# Shaping a nanobody against an Aspergillus crystallin-like protein

Target sequence: MFKLGTAIVTALGLLMAGVASGAPAEPVSTMENPTVTIYQDMMYRGNSEGLREANVCYSFPANTPWFHNISSMNIRDGYTCDAYMGFDCNQMLRQGLQGEYRNLDIDGMNNIIESMRCRPI

Starting nanobody (VHH) sequence: EVQLVESGGGLVQPGGSLRLSCAASGFTFSDYFMAWYRQAPGKGRELVAGITPYGNTKYADSVKGRFTISRDNAKNTLYLQMNSLRPEDTAVYYCAAFPMIRRGSDPSEHWGQGTLVTVSS

Backbone model:
């Protein structure tokens, strides 16, 4: 929560449920419940950030951690996002994005997104 | 009125440590990327480190492994822990805020007045 929180339930109560080591619930995301998770590297690797609020513009200005530094993203079921090549949700790059984008280079959007806005469908 | 007030600068010997603080007021701190920049005499201002509202960080290559940026959103304060200081770290260090989450009309970046760090025998 305070940083990028962890779900409280201990994963080990479930460890024999058909996973090799009792896969824990990913820590966290239940408190944060993001509209989209953005990732530094393709295939959901590297640093990540959950953008938690719908209907606001998230901007990634120069010299901040996410400027031209998003290579994959996973949009929450029931949500759609628009991506922009300018700050403050200017210069539409792509609208109506949904679902998984494991390699934004295939989509022509690798390391180019400068702002995003998401909303429920 | 928006304020960013840096403190913690001073004279330190090579190999030493300093911790900078930046107290912020007049805006919603948790909506902003926060960053430290520095400007050495005769040089341009350069990014040292940045941090998102959720704790993800970016560092200049020249400080990676020696400096740690952190923030306390409850206290509206940004920090820079500087270890293993070198003479080339001598500069005025500036706290900066860049909007990440847009909730209204105009985005405004904000800058502090700077605090001097001198690393010298």

The target is a beta/gamma crystallin 'Greek key' domain-containing protein from Aspergillus. The site spans a short strand, Ser48 to Leu51, and nearby loops. It offers acidic groups at Glu49, Glu53 and Asp88, and nonpolar surfaces at Tyr58, Phe60 and Pro65. The nanobody meets it with its CDR1, CDR2 and CDR3 loops.

All structures and binding effects described here are computed, not measured. Residues are numbered sequentially along each chain, without an antibody numbering scheme. Each design is built on and compared with the baseline, the best design so far.

## R102K

This CDR3 change is expected to hurt. In the baseline, binder Arg102 forms a salt bridge with target Asp88 and a backbone hydrogen bond with Cys57. With lysine, no reliable complex is predicted. Since the charge is preserved, arginine's reach or its flat guanidinium group probably matters.

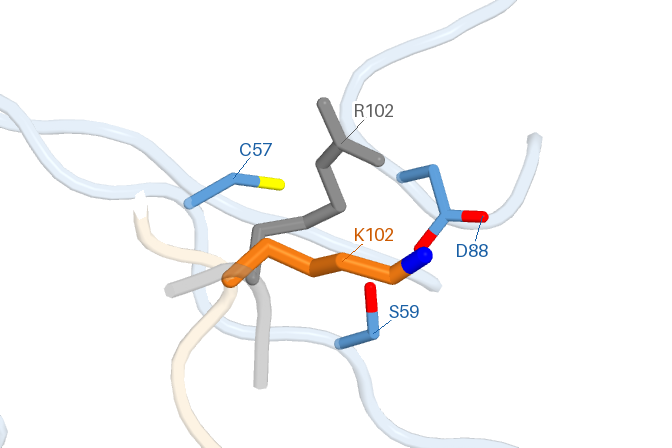
R102K, with the old side chain in gray, the new in orange, and target Cys57, Ser59 and Asp88 in blue. Only one of the repeated predictions is pictured each time, with dashes for its possible hydrogen bonds; the description keeps to bonds found in a majority of the models.

## F33T/M100L

Predicted binding is reduced. Binder Phe33, in CDR1, rests against target Phe60, Pro61, Thr64 and Pro65, while Met100, in CDR3, lies on target Tyr58. Both replacements are shorter and may leave gaps, but the variant's placement is uncertain and neither change is tested alone.

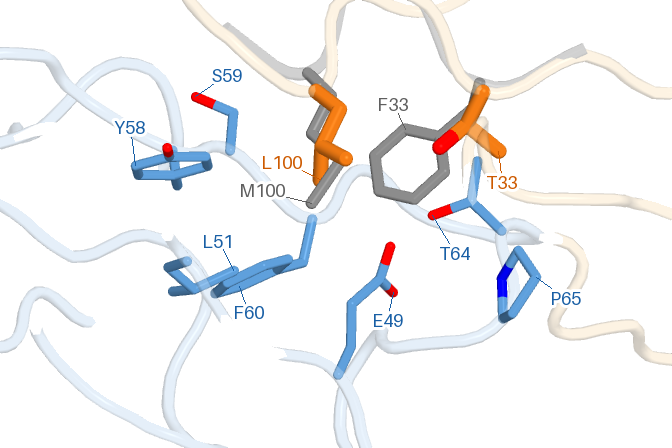
F33T/M100L near target Tyr58, Phe60, Thr64 and Pro65.

## F33Y/I101L

This pair is expected to hurt. It adds a hydroxyl to binder Phe33, in largely nonpolar surroundings, and moves the branch point of binder Ile101, which touches target Val56 and Tyr58. Either could disturb a close fit, though there is no dependable pose to check.

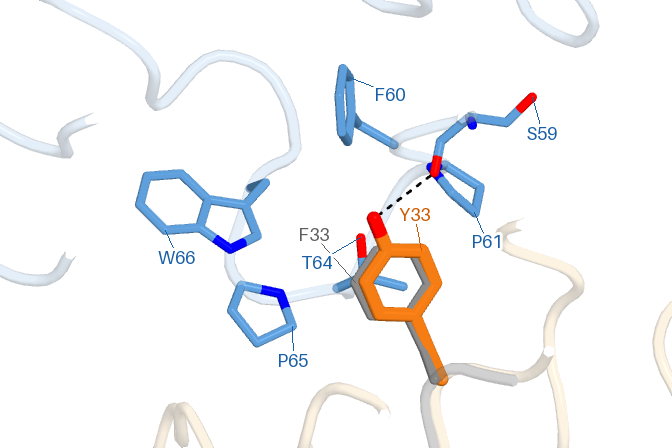
F33Y beside target Phe60, Pro61, Thr64 and Pro65.

## N56Q/M100I

Together these reduce predicted binding. Binder Asn56, in CDR2, hydrogen-bonds to target Glu49 and the Ser48 backbone, and glutamine's extra carbon may overshoot them. Isoleucine adds bulk near binder position 100's backbone, which pairs with target Ser59. The new contacts are unresolved, and the starting nanobody remains the baseline.

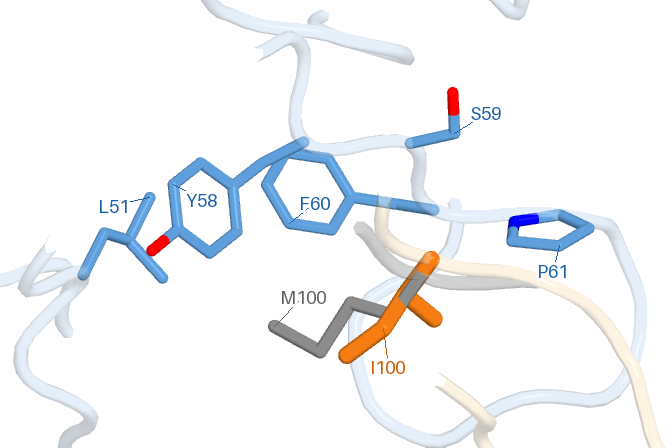
M100I laid onto the baseline pose, near target Tyr58, Ser59 and Phe60.

## T52S/M100F

Predicted binding is greatly improved, and both changes carry forward. Where binder Met100 lay against target Tyr58, Phe100 also reaches Glu49, Leu51 and Phe60, keeping the backbone hydrogen bond to Ser59. Binder Ser52, in CDR2, retains threonine's hydrogen bond to target Glu49 but gives up its packing against Glu49 and Pro65.

Elsewhere, binder Phe98 now touches target Asn63, and framework Tyr37 hydrogen-bonds to that residue's backbone. Binder Tyr54 loses contact with target Glu49, and binder Asn56 its bond to target Ser48. A ring filling a nonpolar patch is a plausible source of the gain, although the serine may share the credit.

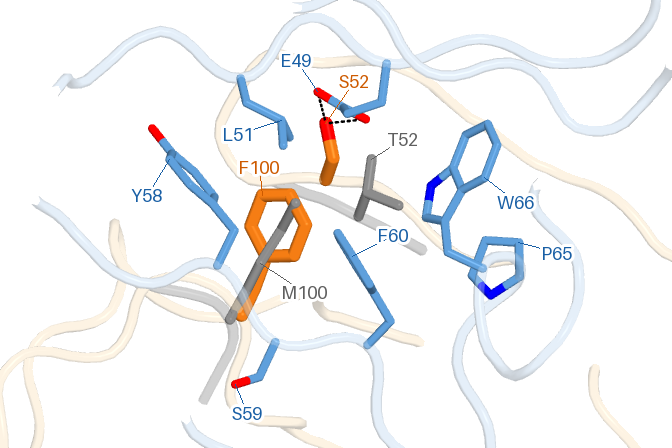
T52S/M100F among target Glu49, Leu51, Tyr58, Phe60 and Pro65.

## F98G/R102G

These changes are expected to hurt severely. They remove the binder side chains that meet target Asn63 and Thr64 (Phe98) and Cys57, Ser59, Phe87 and Asp88 (Arg102). Glycines may also loosen CDR3, and no convincing complex emerges.

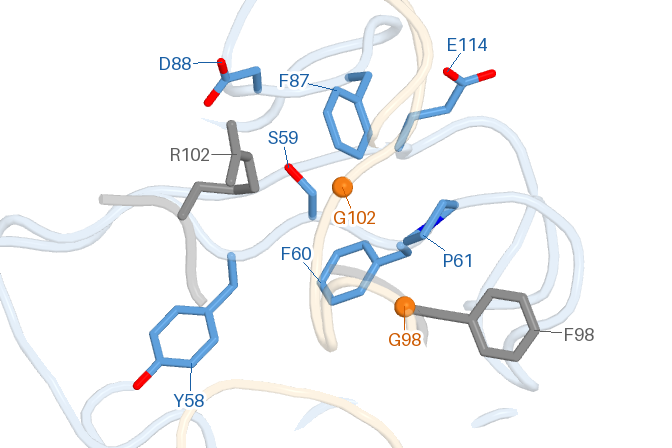
F98G/R102G overlaid on the baseline pose, with target Ser59, Pro61, Phe87 and Asp88.

## Y54N/F98Q

Predicted binding is essentially unchanged, so the baseline stays. Binder Tyr54 touches target Arg52 and hydrogen-bonds to Tyr58, whereas Asn54 contacts target Glu49, partly through a backbone hydrogen bond. Binder Gln98 trades target Asn63 and Thr64 for Pro61.

The nanobody shifts, so that its Asn56 regains the bond to target Ser48 while its Tyr37 loses the bond to target Asn63. Gains and losses appear to cancel.

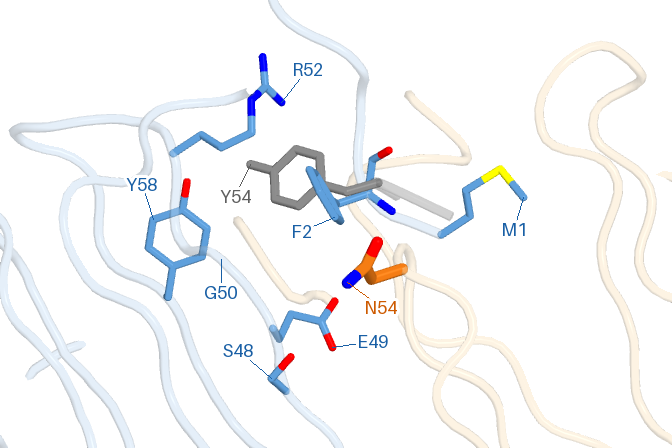
Y54N near target Glu49, Arg52 and Tyr58.

## N56W

Predicted binding is sharply reduced. Binder Asn56 sits against target Glu49 and hydrogen-bonds to it, while the tryptophan variant cannot be placed with confidence. A bulky indole probably does not fit where the small amide does.

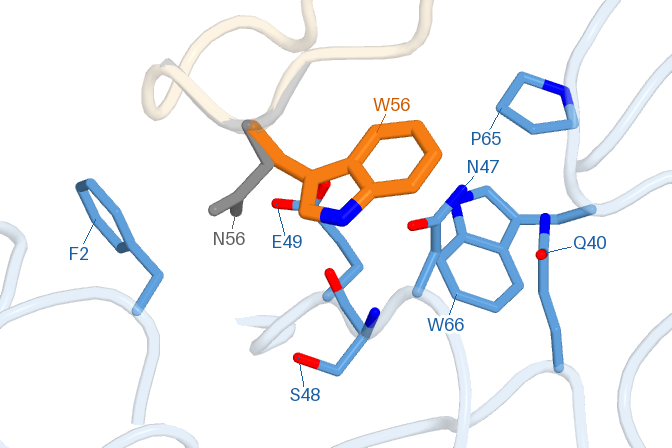
N56W superimposed on the baseline pose, near target Asn47, Ser48 and Glu49.

## F100N/P107E

This design is expected to hurt greatly. Binder Phe100 covers target Leu51, Tyr58 and Phe60, and binder Pro107 leans on target Phe87. Polar replacements are likely poor partners for these nonpolar surfaces, though their own contacts remain uncertain.

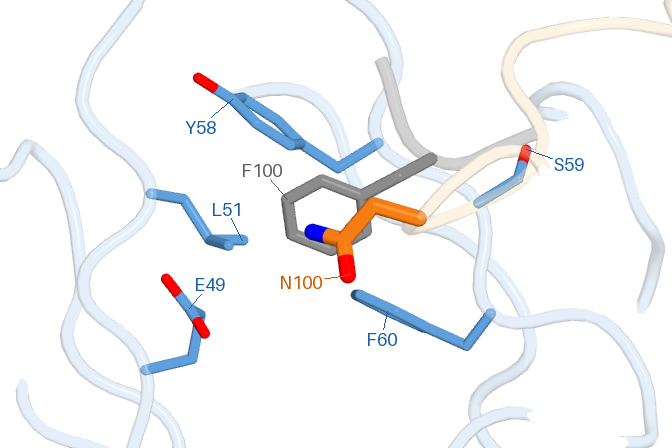
F100N laid onto the baseline pose, with target Leu51, Tyr58 and Phe60.

## F98I

This change reduces predicted binding. Binder Phe98 spans target Asn63 and Thr64, but isoleucine keeps only Asn63. The shorter, branched side chain seems to lack reach. Aromaticity may not be essential, since glutamine is tolerated here alongside Y54N.

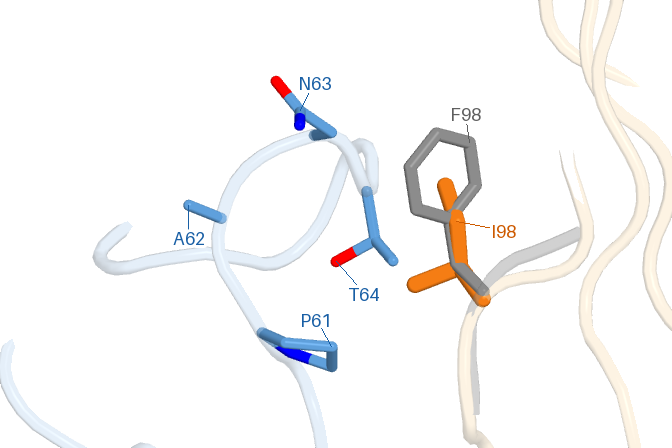
F98I beside target Pro61, Ala62, Asn63 and Thr64.

## P99E/R103Y

Predicted binding is much reduced. In the baseline, binder Pro99 touches target Phe87, and binder Arg103 forms a salt bridge with target Glu53. The variant has no trustworthy pose, but making CDR3 more negative plausibly works against an acidic site.

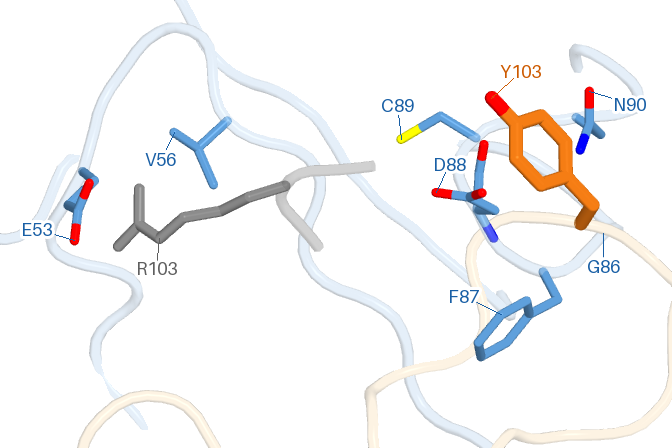
R103Y overlaid on the baseline pose, near target Glu53, Val56 and Asp88.

## E109K

This charge reversal is expected to hurt badly. Binder Glu109, in CDR3, only grazes target Asn63, yet with lysine the binding mode becomes uncertain. The contacts do not explain so large an effect.

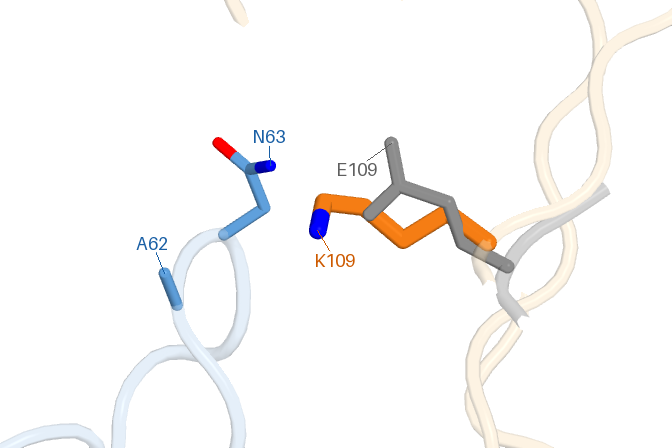
E109K superimposed on the baseline pose, beside target Ala62 and Asn63.

## K58L

This CDR2 change is expected to help, and it joins the baseline. Binder Lys58 rests on target Pro65; leucine keeps that contact and adds Asn47, although binder Phe33 loses touch with target Thr64. Lysine makes no salt bridge here, so a nonpolar side chain may cover this surface at a lower cost in shedding water.

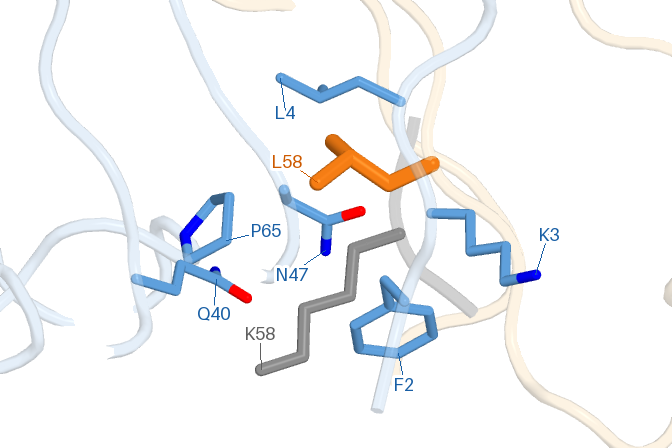
K58L near target Asn47 and Pro65.

## Y59R/I101M

Predicted binding is strongly reduced. Binder Ile101 lies against target Tyr58, and flexible methionine may hold that contact less well. Binder Tyr59 has no lasting target contact, so any effect there may be indirect. Without a credible pose, the cause stays open.

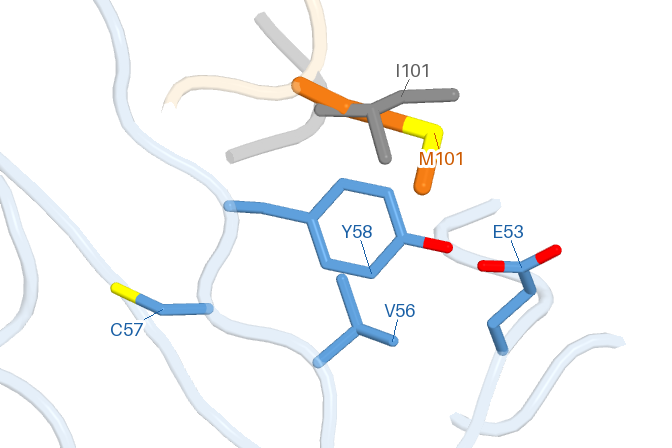
I101M beside target Val56, Cys57 and Tyr58.

## Y59M/F100N

This pair is expected to hurt considerably. Asparagine removes the binder ring that meets target Glu49, Tyr58 and Phe60, and again the complex is poorly defined. Both designs containing F100N fare badly, which points toward the lost ring, though each includes another change.

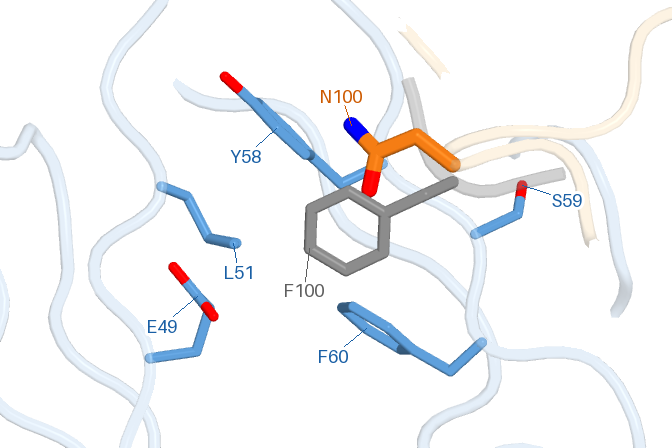
F100N laid onto the baseline pose, near target Glu49, Tyr58 and Phe60.

## S52K/R102K

These lysines greatly reduce predicted binding. Binder Ser52 hydrogen-bonds to target Glu49, and lysine may be too long for that spot despite its complementary charge. R102K, already unfavorable alone, alters the partner of target Asp88. No clear bound arrangement emerges.

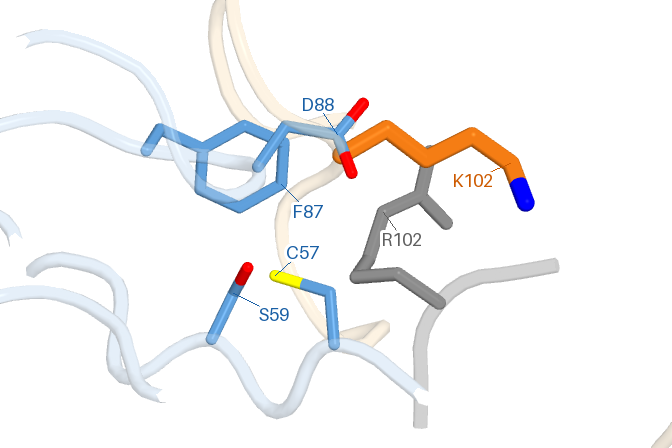
R102K overlaid on the baseline pose, with target Cys57, Phe87 and Asp88.

## P99L/F100L

The two leucines are expected to hurt severely. Binder Pro99 touches target Phe87 and may stiffen CDR3, while binder Phe100 offers a broad face to target Tyr58 and Phe60. The new geometry is uncertain, but hydrophobicity alone seems insufficient for at least one of these positions.

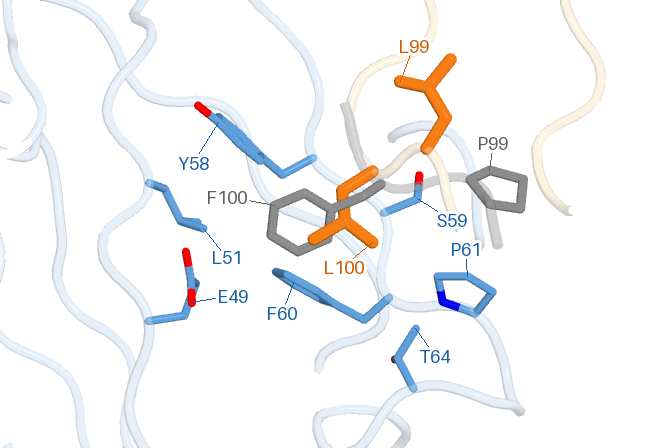
P99L/F100L near target Tyr58, Ser59 and Phe60.

## L58F/S105G

Predicted binding is improved, and both changes are kept. Binder Phe58 retains leucine's contacts with target Asn47 and Pro65 and extends to Trp66. Binder Phe33 regains target Thr64, and binder Tyr37 touches and hydrogen-bonds to target Asn63, while binder Arg102 loses contact with target Ser59.

Binder position 105 makes no consistent contact as serine or glycine. The larger ring is the more visible explanation, but glycine could contribute by letting CDR3 adjust.

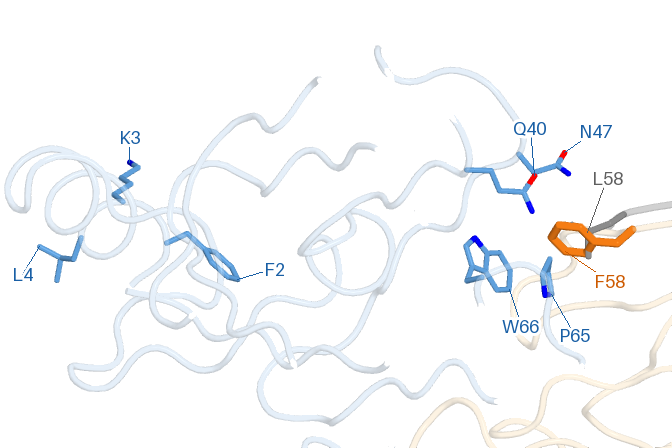
L58F beside target Asn47, Pro65 and Trp66.

## The resulting nanobody

The best design carries T52S/K58F/M100F/S105G. Its predicted binding is greatly improved over the start, and its interface is modelled with confidence.

Final sequence: EVQLVESGGGLVQPGGSLRLSCAASGFTFSDYFMAWYRQAPGKGRELVAGISPYGNTFYADSVKGRFTISRDNAKNTLYLQMNSLRPEDTAVYYCAAFPFIRRGGDPSEHWGQGTLVTVSS

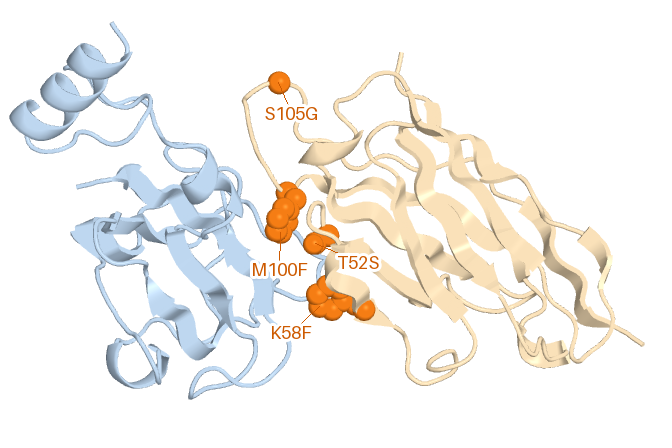
The final complex, with the target pale blue, the binder pale orange and side chains that differ from the start as orange spheres.

## What this target wants from a binder

The predictions favor a CDR3 whose backbone pairs with target Cys57 and Ser59. Along it, they favor Phe100 over target Leu51, Tyr58 and Phe60, and arginines at 102 and 103 facing target Asp88 and Glu53. The best design also keeps Ile101 on target Tyr58, and Pro99 and Pro107 against target Phe87.

Around target Glu49, small hydrogen-bonding side chains are preferred at binder positions 52 and 56. The target loop from Asn63 to Trp66 is best met by binder rings: Phe33, Tyr37, Phe58 and Phe98.

The predictions argue against tryptophan at binder position 56, isoleucine at 98, and lysine at 102 or 109. Less directly, because the evidence comes from paired changes, they also discourage smaller or polar residues at 100 and acidic replacements for the CDR3 prolines.